# Tuning a minibinder for a bacterial transcription factor domain

The starting design is a 68-residue minibinder that rests two helices against its target, a bacterial transcription factor domain-containing protein.

Target sequence: MNTEYRPMPSSSSAHTAATHRSAASSTGCEETVGTLVWLEEFHQLDQLFNHHHNCSPKLRHPDLISACIARVFAQPEPAKHIFSFLHTQMVLRDQCMPRRQEEIWRAQYVLLLALQKSEMNRHPHPRFDLGQFTTACIALALQEEGAQGKVFEQARRNIAERAVSHLP

Starting design: SRPLSEEQKERIYIRLIKEAARAFLEEGEDDYDDIARVYELIRRVVDAADADETEEAIRERVEEALRA

Modelled complex:
């Protein structure tokens, strides 16, 4: 049953349109937010999605992307590493490279939103957007040693934490 | 011809930013404050450029300003 406010999870909507979610649960943690991920990093992530260890239960792309975000924020100085990637590798990227509409869970979206609004996102180049932050987190998380196991473990932890957050 | 258009200034800005980004990667620079300060300086110099300035002249002013 949908709520009267009709926030809905985005599946592949543009990041500019991902503002409403179903309120079947009253917490924001059950909602997803739309984001644009460069296809290059999505393909690296998709290898985890298709890995035979991704089973029981199978983790979905939003779970894996959100786990990548959480992994980056579990490391020392996550903002430094994210902005270093953005100011170098993302700035150098051909902006015509294809992107894919994906979703991230709200709990991890809030981490990126804080960076997007921070003083660190103030250089005179156009401010980095959610898709660029998301893409950076995928790239950085997958560079970590033992990335596959860490991302899977993190995704399952995030799912468990969301399930608990719904208890009265 | 006439003044640099906003579109031409933006193209110059993007090229100069990419030059700086390549230099940061070659040097191993990862201090975001230093990177952001350089990009803000480049924006200021490009935005203030005179209508008849060439991209090369703008680049030289950026390099001079970075030494200061």
């Amino acid at each position: 049953m949908n709520t009267e406010y009709r926030p809905m999870p985005s599946s592949s909507s543009a990041h500019t349109a991902a503002t409403h979610r179903s309120a079947a649960s009253s917490t924001g943690c059950e909602e997803t937010v739309g984001t644009l991920v460069w296809l290059e990093e999505f393909h690296q992530l998709d290898q985890l999605f298709n890995h035979h260890h991704n089973c029981s239960p199978k983790l979905r792309h939003p779970d894996l992307i959100s786990a990548c975000i959480a992994r980056v924020f579990a490391q020392p100085e996550p903002a430094k590493h994210i902005f270093s990637f953005l100011h170098t590798q993302m700035v150098l990227r051909d902006q015509c490279m294809p992107r894919r509409q994906e979703e991230i869970w709200r709990a991890q979206y809030v981490l990126l939103l804080a960076l997007q609004k921070s003083e660190m996102n103030r250089h005179p180049h156009p401010r980095f957007d959610l898709g660029q932050f998301t893409t950076a987190c995928i790239a950085l998380a997958l560079q970590e040693e033992g990335a596959q196991g860490k991302v899977f473990e993190q995704a399952r932890r995030n799912i468990a934490e969301r399930a608990v957050s719904h208890l009265p | 011809s006439r003044p640099l258009s906003e579109e031409q200034k933006e193209r110059i800005y993007i090229r100069l930013i990419k030059e700086a980004a390549r230099a940061f990667l070659e040097e191993g620079e990862d201090d975001y404050d230093d990177i952001a300060r350089v990009y803000e300086l480049i924006r200021r110099v490009v935005d203030a450029a005179d209508a008849d300035e060439t991209e090369e002249a703008i680049r030289e002013r950026v390099e001079e300003a970075l030494r200061a």

On the binder's first helix, K18, A21, R22 and L25 gather around target L92, with L25 also reaching T88 and Q89. On the second, Y32 lies against target F83 and M120, and I35 meets target H87. Binder Y39 touches target H87 and P124 and hydrogen-bonds to the H87 backbone.

All structures here are predicted, and every binding outcome is computed from their interfaces, not measured. Each design mutates the best so far, called the template.

## Design 1: R to W at position 43

Does this variant outperform the starting design at binding?

Result: Yes, it is predicted to outperform it by far, and becomes the template. On the second helix, R43 only grazes target P124, whereas W43 lies against both H123 and P124. A broad aromatic ring probably suits this loop's histidine and proline rings better than a flexible, charged chain. Binder Y13, I17 and F24 also pick up target P124, P126 and T88 respectively, while I35 leaves target H87.

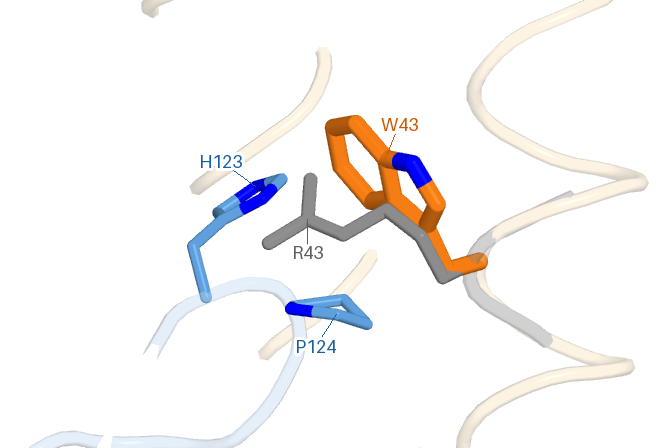
R to W at position 43 beside target H123 and P124, with the old binder laid onto the new pose, the old side chain gray, the new one orange and target residues blue. The close-ups each come from a single predicted structure, whose polar contacts are dashed; the text goes by what most predictions agree on, which may be fewer bonds.

## Design 2: Y to E at position 13, F to W at position 24

How is binding affected by these first-helix mutations?

Result: Very negatively, the prediction says, so the template stays. In the template, Y13 touches target P124 and hydrogen-bonds to its backbone, while F24 meets target T88. The variant cannot be placed reliably, leaving no new contacts to read. Either a charge beside proline or an oversized ring could be responsible.

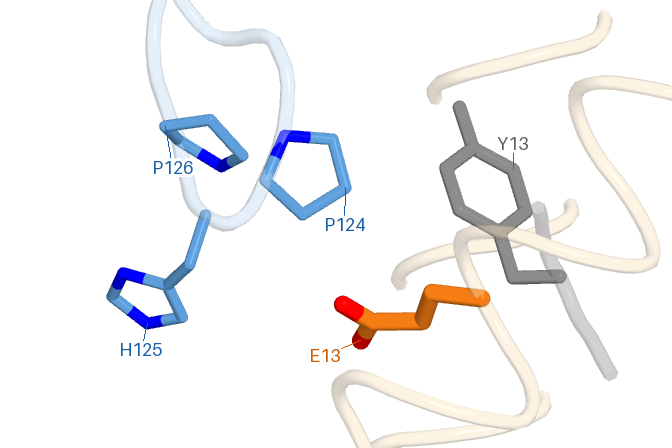
Y to E at position 13, with target P124, H125 and P126.

## Design 3: A to L at position 36, W to R at position 43

For binding, is this second-helix variant an upgrade or a downgrade?

Result: A large predicted downgrade, and it is dropped. A36 only brushes target H125, and L36 reaches H123, but R43 gives up tryptophan's hold on target H123 and P124. The binder shifts and loses the Y13 hydrogen bond. Given design 1, removing tryptophan is the likely cause; leucine's own effect is unknown.

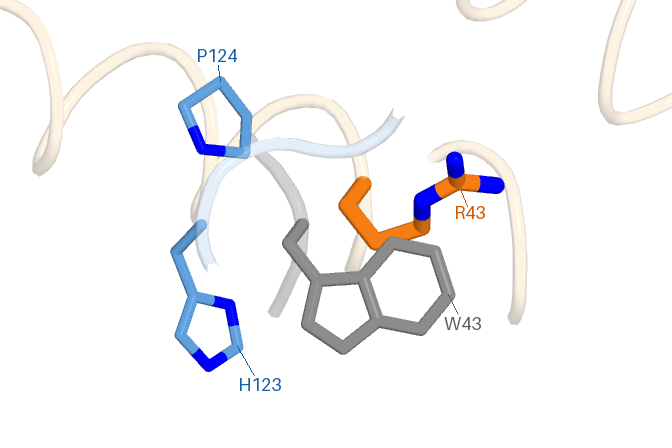
W to R at position 43, with target H123 and P124.

## Design 4: A to D at position 21, L to A at position 25

Is this first-helix pair favourable or unfavourable for binding?

Result: Strongly unfavourable in the prediction, so neither is kept. In the template, A21 and L25 both sit against target T88 and L92, and L25 adds Q89. No trustworthy arrangement emerges for the variant. Putting a charge beside the target's leucine while trimming away hydrophobic surface plausibly spoils this patch.

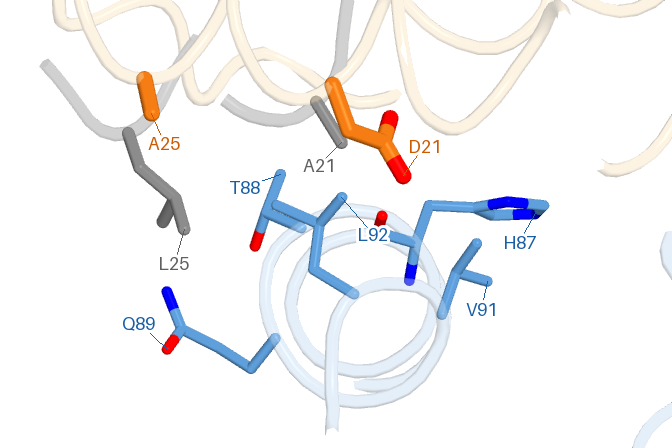
A to D at position 21 and L to A at position 25, with target H87, T88, Q89, V91 and L92.

## Design 5: Y to F at position 13

If this were the only difference from the template, would binding remain the same?

Result: No, it is predicted to decrease, and the template stands. F13 still leans on target P124, but without tyrosine's hydroxyl it cannot hydrogen-bond to that residue's backbone. The missing bond probably explains the loss.

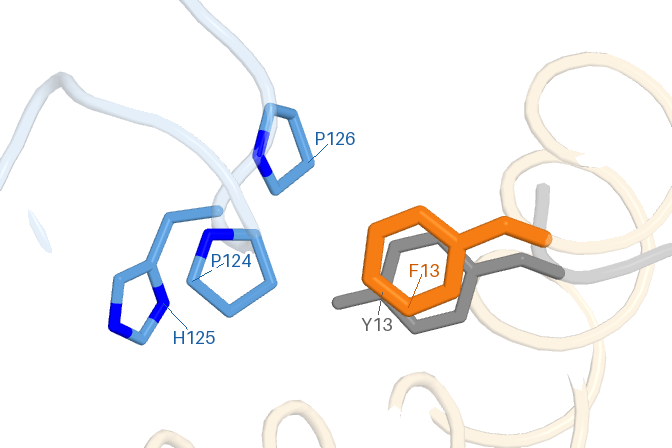
Y to F at position 13, with target P124, H125 and P126.

## Design 6: Y to F at position 13, E to N at position 40

Is this combination harmful or helpful?

Result: Helpful, according to the prediction, and both mutations enter the template. F13 again keeps its contact with target P124 and loses the hydrogen bond. On the second helix, E40 both presses against and hydrogen-bonds to target H125; N40 keeps only the bond, and binder Y39 now touches H125.

Since F13 alone fares worse, the gain appears to come from N40. A shorter, neutral amide may fit more comfortably beside the histidine.

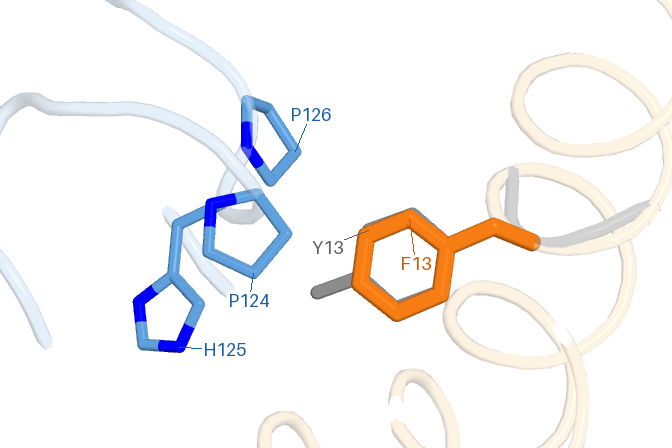
Y to F at position 13, near target P124, H125 and P126.

## Design 7: D to T at position 30, A to M at position 36

Does this variant outperform the template at binding?

Result: Yes, it is predicted to, and both mutations carry forward. In the binder's loop, D30 and T30 each hydrogen-bond to target S84 through their own backbone. Where A36 skims target H125, the longer M36 spans H87 and H125. Binder F13, I14 and I35 also gain target H125, P126 and T88 respectively. Methionine may be filling a gap, but the credit cannot be divided between the mutations.

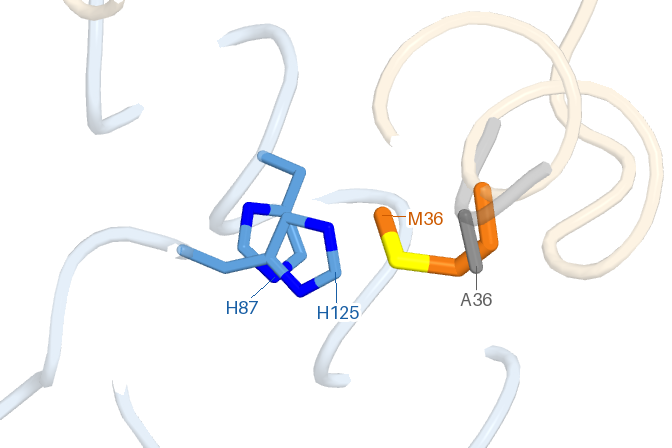
A to M at position 36, with target H87 and H125.

## Design 8: F to Y at position 24

How is binding affected by adding this hydroxyl?

Result: Negatively, in the prediction, so F24 stays. Phenylalanine rests against target T88, while tyrosine hardly reaches it. The polar hydroxyl may keep the ring from settling, and a new hydrogen bond from the backbone of binder Y32 to target S84 apparently does not compensate.

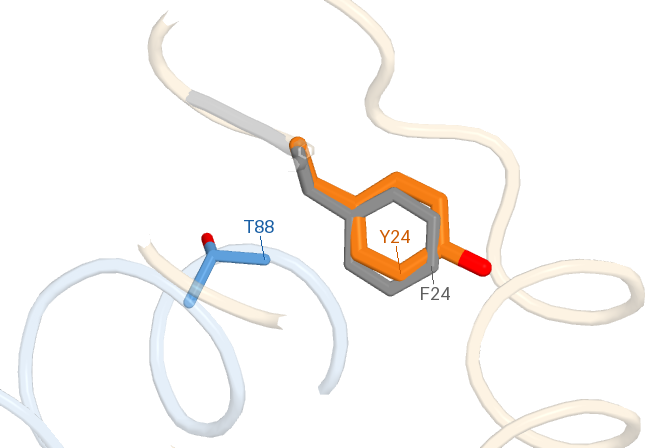
F to Y at position 24, with target T88.

## Design 9: K to R at position 18, W to F at position 43

Is this variant an upgrade or a downgrade for binding?

Result: A predicted downgrade, leaving the template unchanged. On the first helix, R18 keeps lysine's contact with target L92 and adds a hydrogen bond to the V91 backbone. F43 retains target P124 but not H123, and binder I14 loses target P126. The smaller ring is a reasonable suspect, though neither mutation is tested alone.

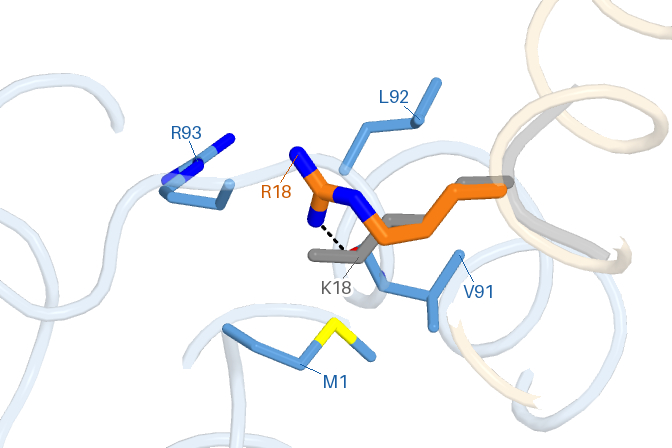
K to R at position 18, with target M1, V91, L92 and R93.

## Design 10: N to I at position 40

Is this mutation favourable or unfavourable for binding?

Result: Highly unfavourable, as computed, so N40 remains. Isoleucine cannot make asparagine's hydrogen bond to target H125 and finds no lasting contact of its own. Binder M36 also loses H125, and I17 loses target P126. Both glutamate and asparagine make the bond, suggesting that this position needs a polar partner for the histidine.

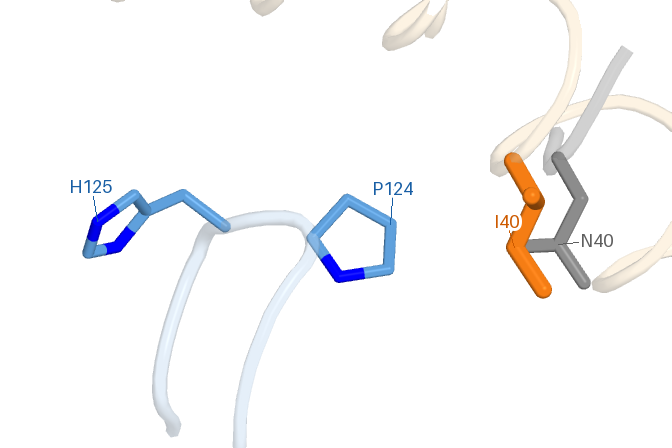
N to I at position 40, with target P124 and H125.

## Design 11: E to D at position 6

With this as the only difference, would binding remain the same?

Result: Yes, predicted binding is about the same, and the template keeps E6. Early in the first helix, E6 makes only glancing contact with target H123, and the shorter D6 has no consistent partner. There seems to be little here to lose.

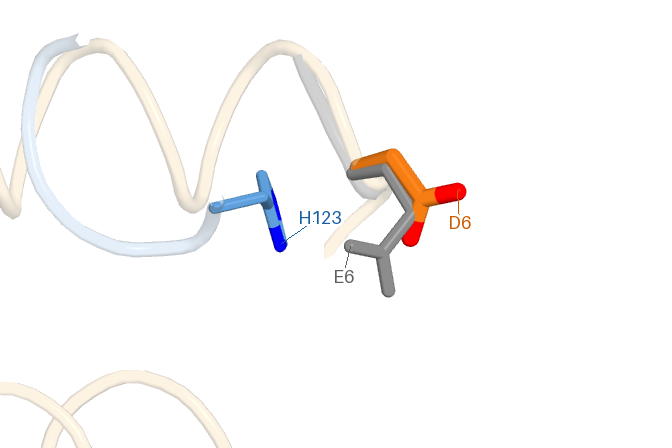
E to D at position 6, with target H123.

## Design 12: L to K at position 25, M to K at position 36

Are these lysines harmful or helpful?

Result: Very harmful to predicted binding, and both are discarded. K25 keeps target Q89 but loses T88, while K36 keeps target H125 but loses H87. Binder F13, I14 and A21 also shed contacts, although I35 and Y39 gain some. Partly burying a charge is costly, which could explain trouble at either position.

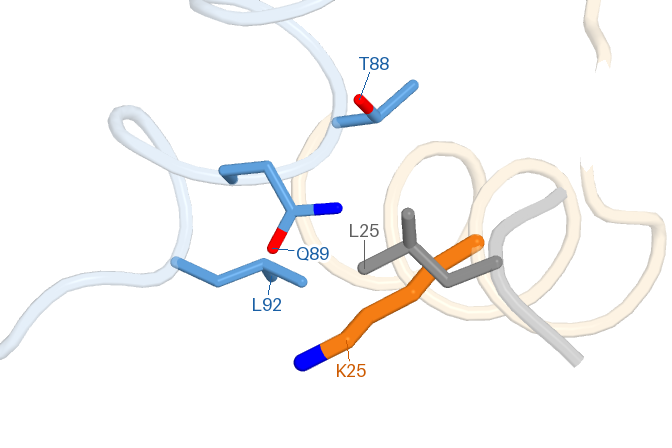
L to K at position 25, with target T88, Q89 and L92.

## Design 13: M to V at position 36

Does the valine variant outperform the template at binding?

Result: No, they are predicted to perform alike, and M36 stays. V36 touches target H125 but no longer H87. Methionine's extra reach therefore looks dispensable, with a smaller hydrophobic side chain serving about as well.

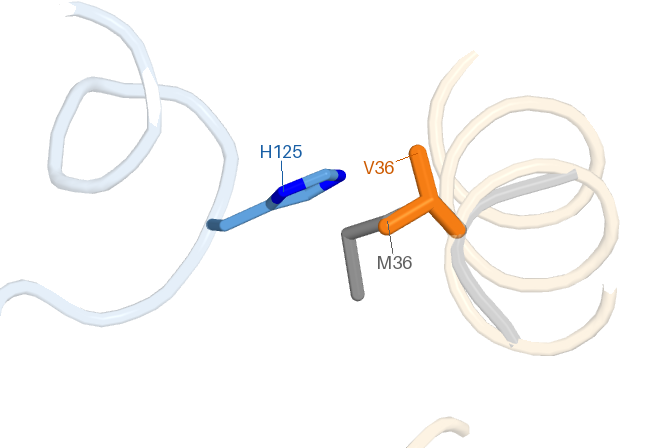
M to V at position 36 beside target H125, with the old binder laid onto the new pose.

## Design 14: Y to E at position 32, Y to I at position 39

How is binding affected by replacing these second-helix tyrosines?

Result: Negatively, by a wide computed margin, so the template holds. Y32 lies against target K80, F83 and M120. E32 keeps K80 but trades the hydrophobic pair for target S84 and H81, hydrogen-bonding to the latter. I39 still touches target H87 but lacks tyrosine's bond to its backbone, and binder A21 and L25 both lose target T88. Taking a ring off the hydrophobic patch is a plausible cause, though either mutation could contribute.

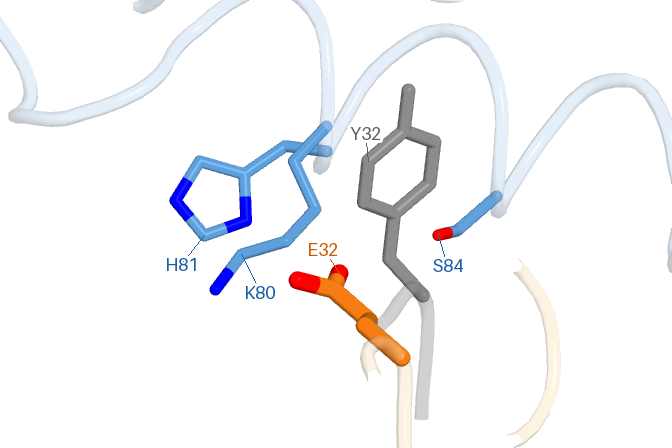
Y to E at position 32 beside target K80, H81 and S84, with the old binder laid onto the new pose.

## Design 15: L to F at position 25

For binding, is phenylalanine here an upgrade or a downgrade?

Result: A downgrade in the prediction, so L25 is retained. Leucine meets target T88 and Q89, while phenylalanine meets only Q89. Both are hydrophobic, so shape probably matters: a rigid, flat ring may not nestle where branched leucine does.

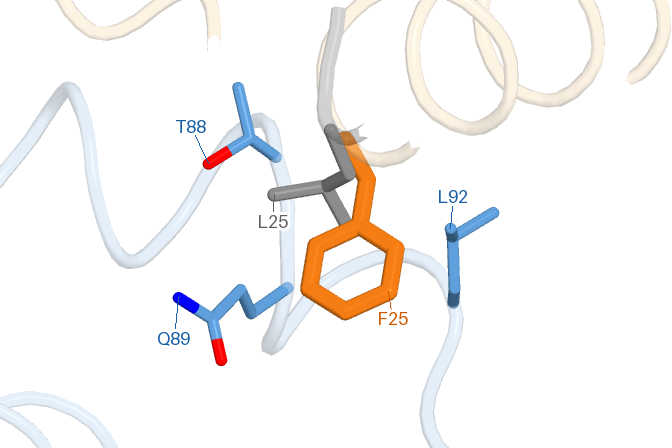
L to F at position 25, with target T88, Q89 and L92.

## Design 16: Y to M at position 39

Is methionine here favourable or unfavourable for binding?

Result: Neither; the prediction looks neutral, and Y39 stays. M39 loses the hydrogen bond to the backbone of target H87 but still touches that residue and adds H125. Binder I14 slips off target P126. The new contact may offset these losses, and the hydrogen bond seems not to be essential. That points toward position 32 in design 14, without clearing isoleucine at 39.

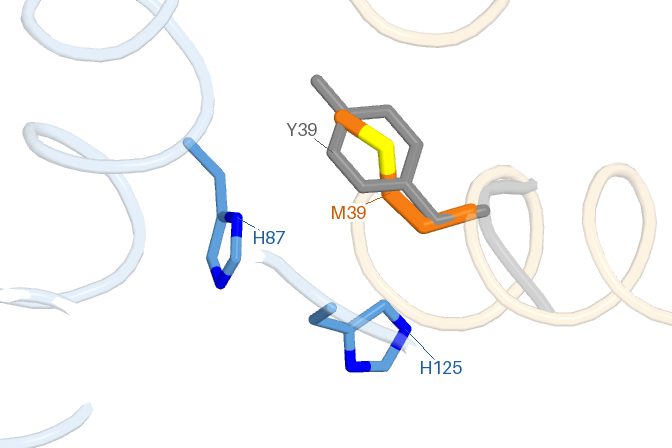
Y to M at position 39, with target H87 and H125.

## Design 17: E to W at position 6, D to K at position 33

If these were the only differences from the template, would binding remain the same?

Result: No, it is expected to fall sharply, and neither is adopted. Where E6 grazes target H123, W6 settles against H125. On the second helix, D33 forms a salt bridge with target K80, whereas K33 has no stable contact. Binder A21 and F24 lose target T88, and I14 loses P126, despite gains at binder L25 and I35. Repulsion between the lysines could explain the fall, but tryptophan may also disturb the fit.

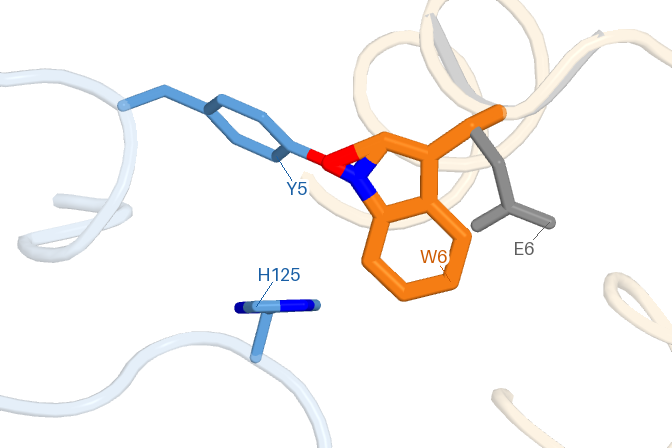
E to W at position 6 beside target Y5 and H125, with the old binder laid onto the new pose.

## The final design

Design 7 is the best overall, with far better predicted binding than the start. It carries Y to F at position 13, D to T at position 30, A to M at position 36, E to N at position 40 and R to W at position 43. Its interface is modelled with confidence.

Final sequence: SRPLSEEQKERIFIRLIKEAARAFLEEGETDYDDIMRVYNLIWRVVDAADADETEEAIRERVEEALRA

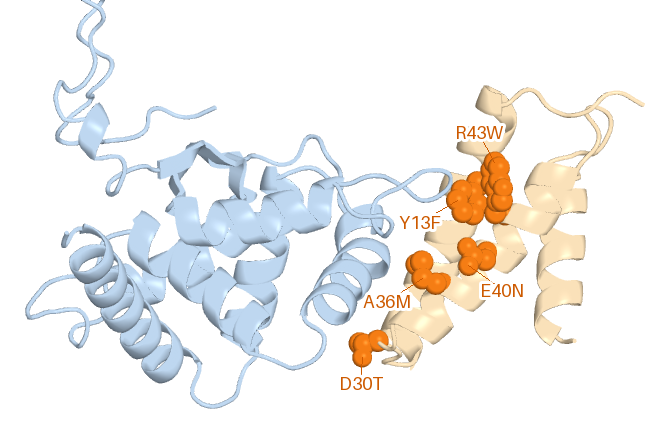
The whole final complex, with the target pale blue, the binder pale orange and side chains that differ from the start as orange spheres.

## What this target wants from a binder

At the target loop from H123 to P126, the predictions favour a large aromatic ring at binder position 43 and a hydrogen-bonding side chain at 40. Tryptophan and asparagine are the best tried, and these positions have the clearest support. Binder F13, I14 and I17 cover the same loop, although tyrosine beats phenylalanine at 13 in the only direct comparison.

Along the target helix from H87 to L92, the predictions favour nonpolar side chains of fitting shape: the binder's small A21, aromatic F24 and branched L25. There is more freedom at 36, where methionine or valine serves, and at 39, where tyrosine or methionine does. Paired mutations also suggest keeping aromatic Y32 against target F83 and M120, and acidic D33 opposite target K80.

The predictions argue against isoleucine at binder position 40, tyrosine at 24 and phenylalanine at 25. More tentatively, since these mutations come in pairs, they discourage new charges at 13, 21, 25, 32 and 36, a reversed charge at 33 and a smaller ring at 43.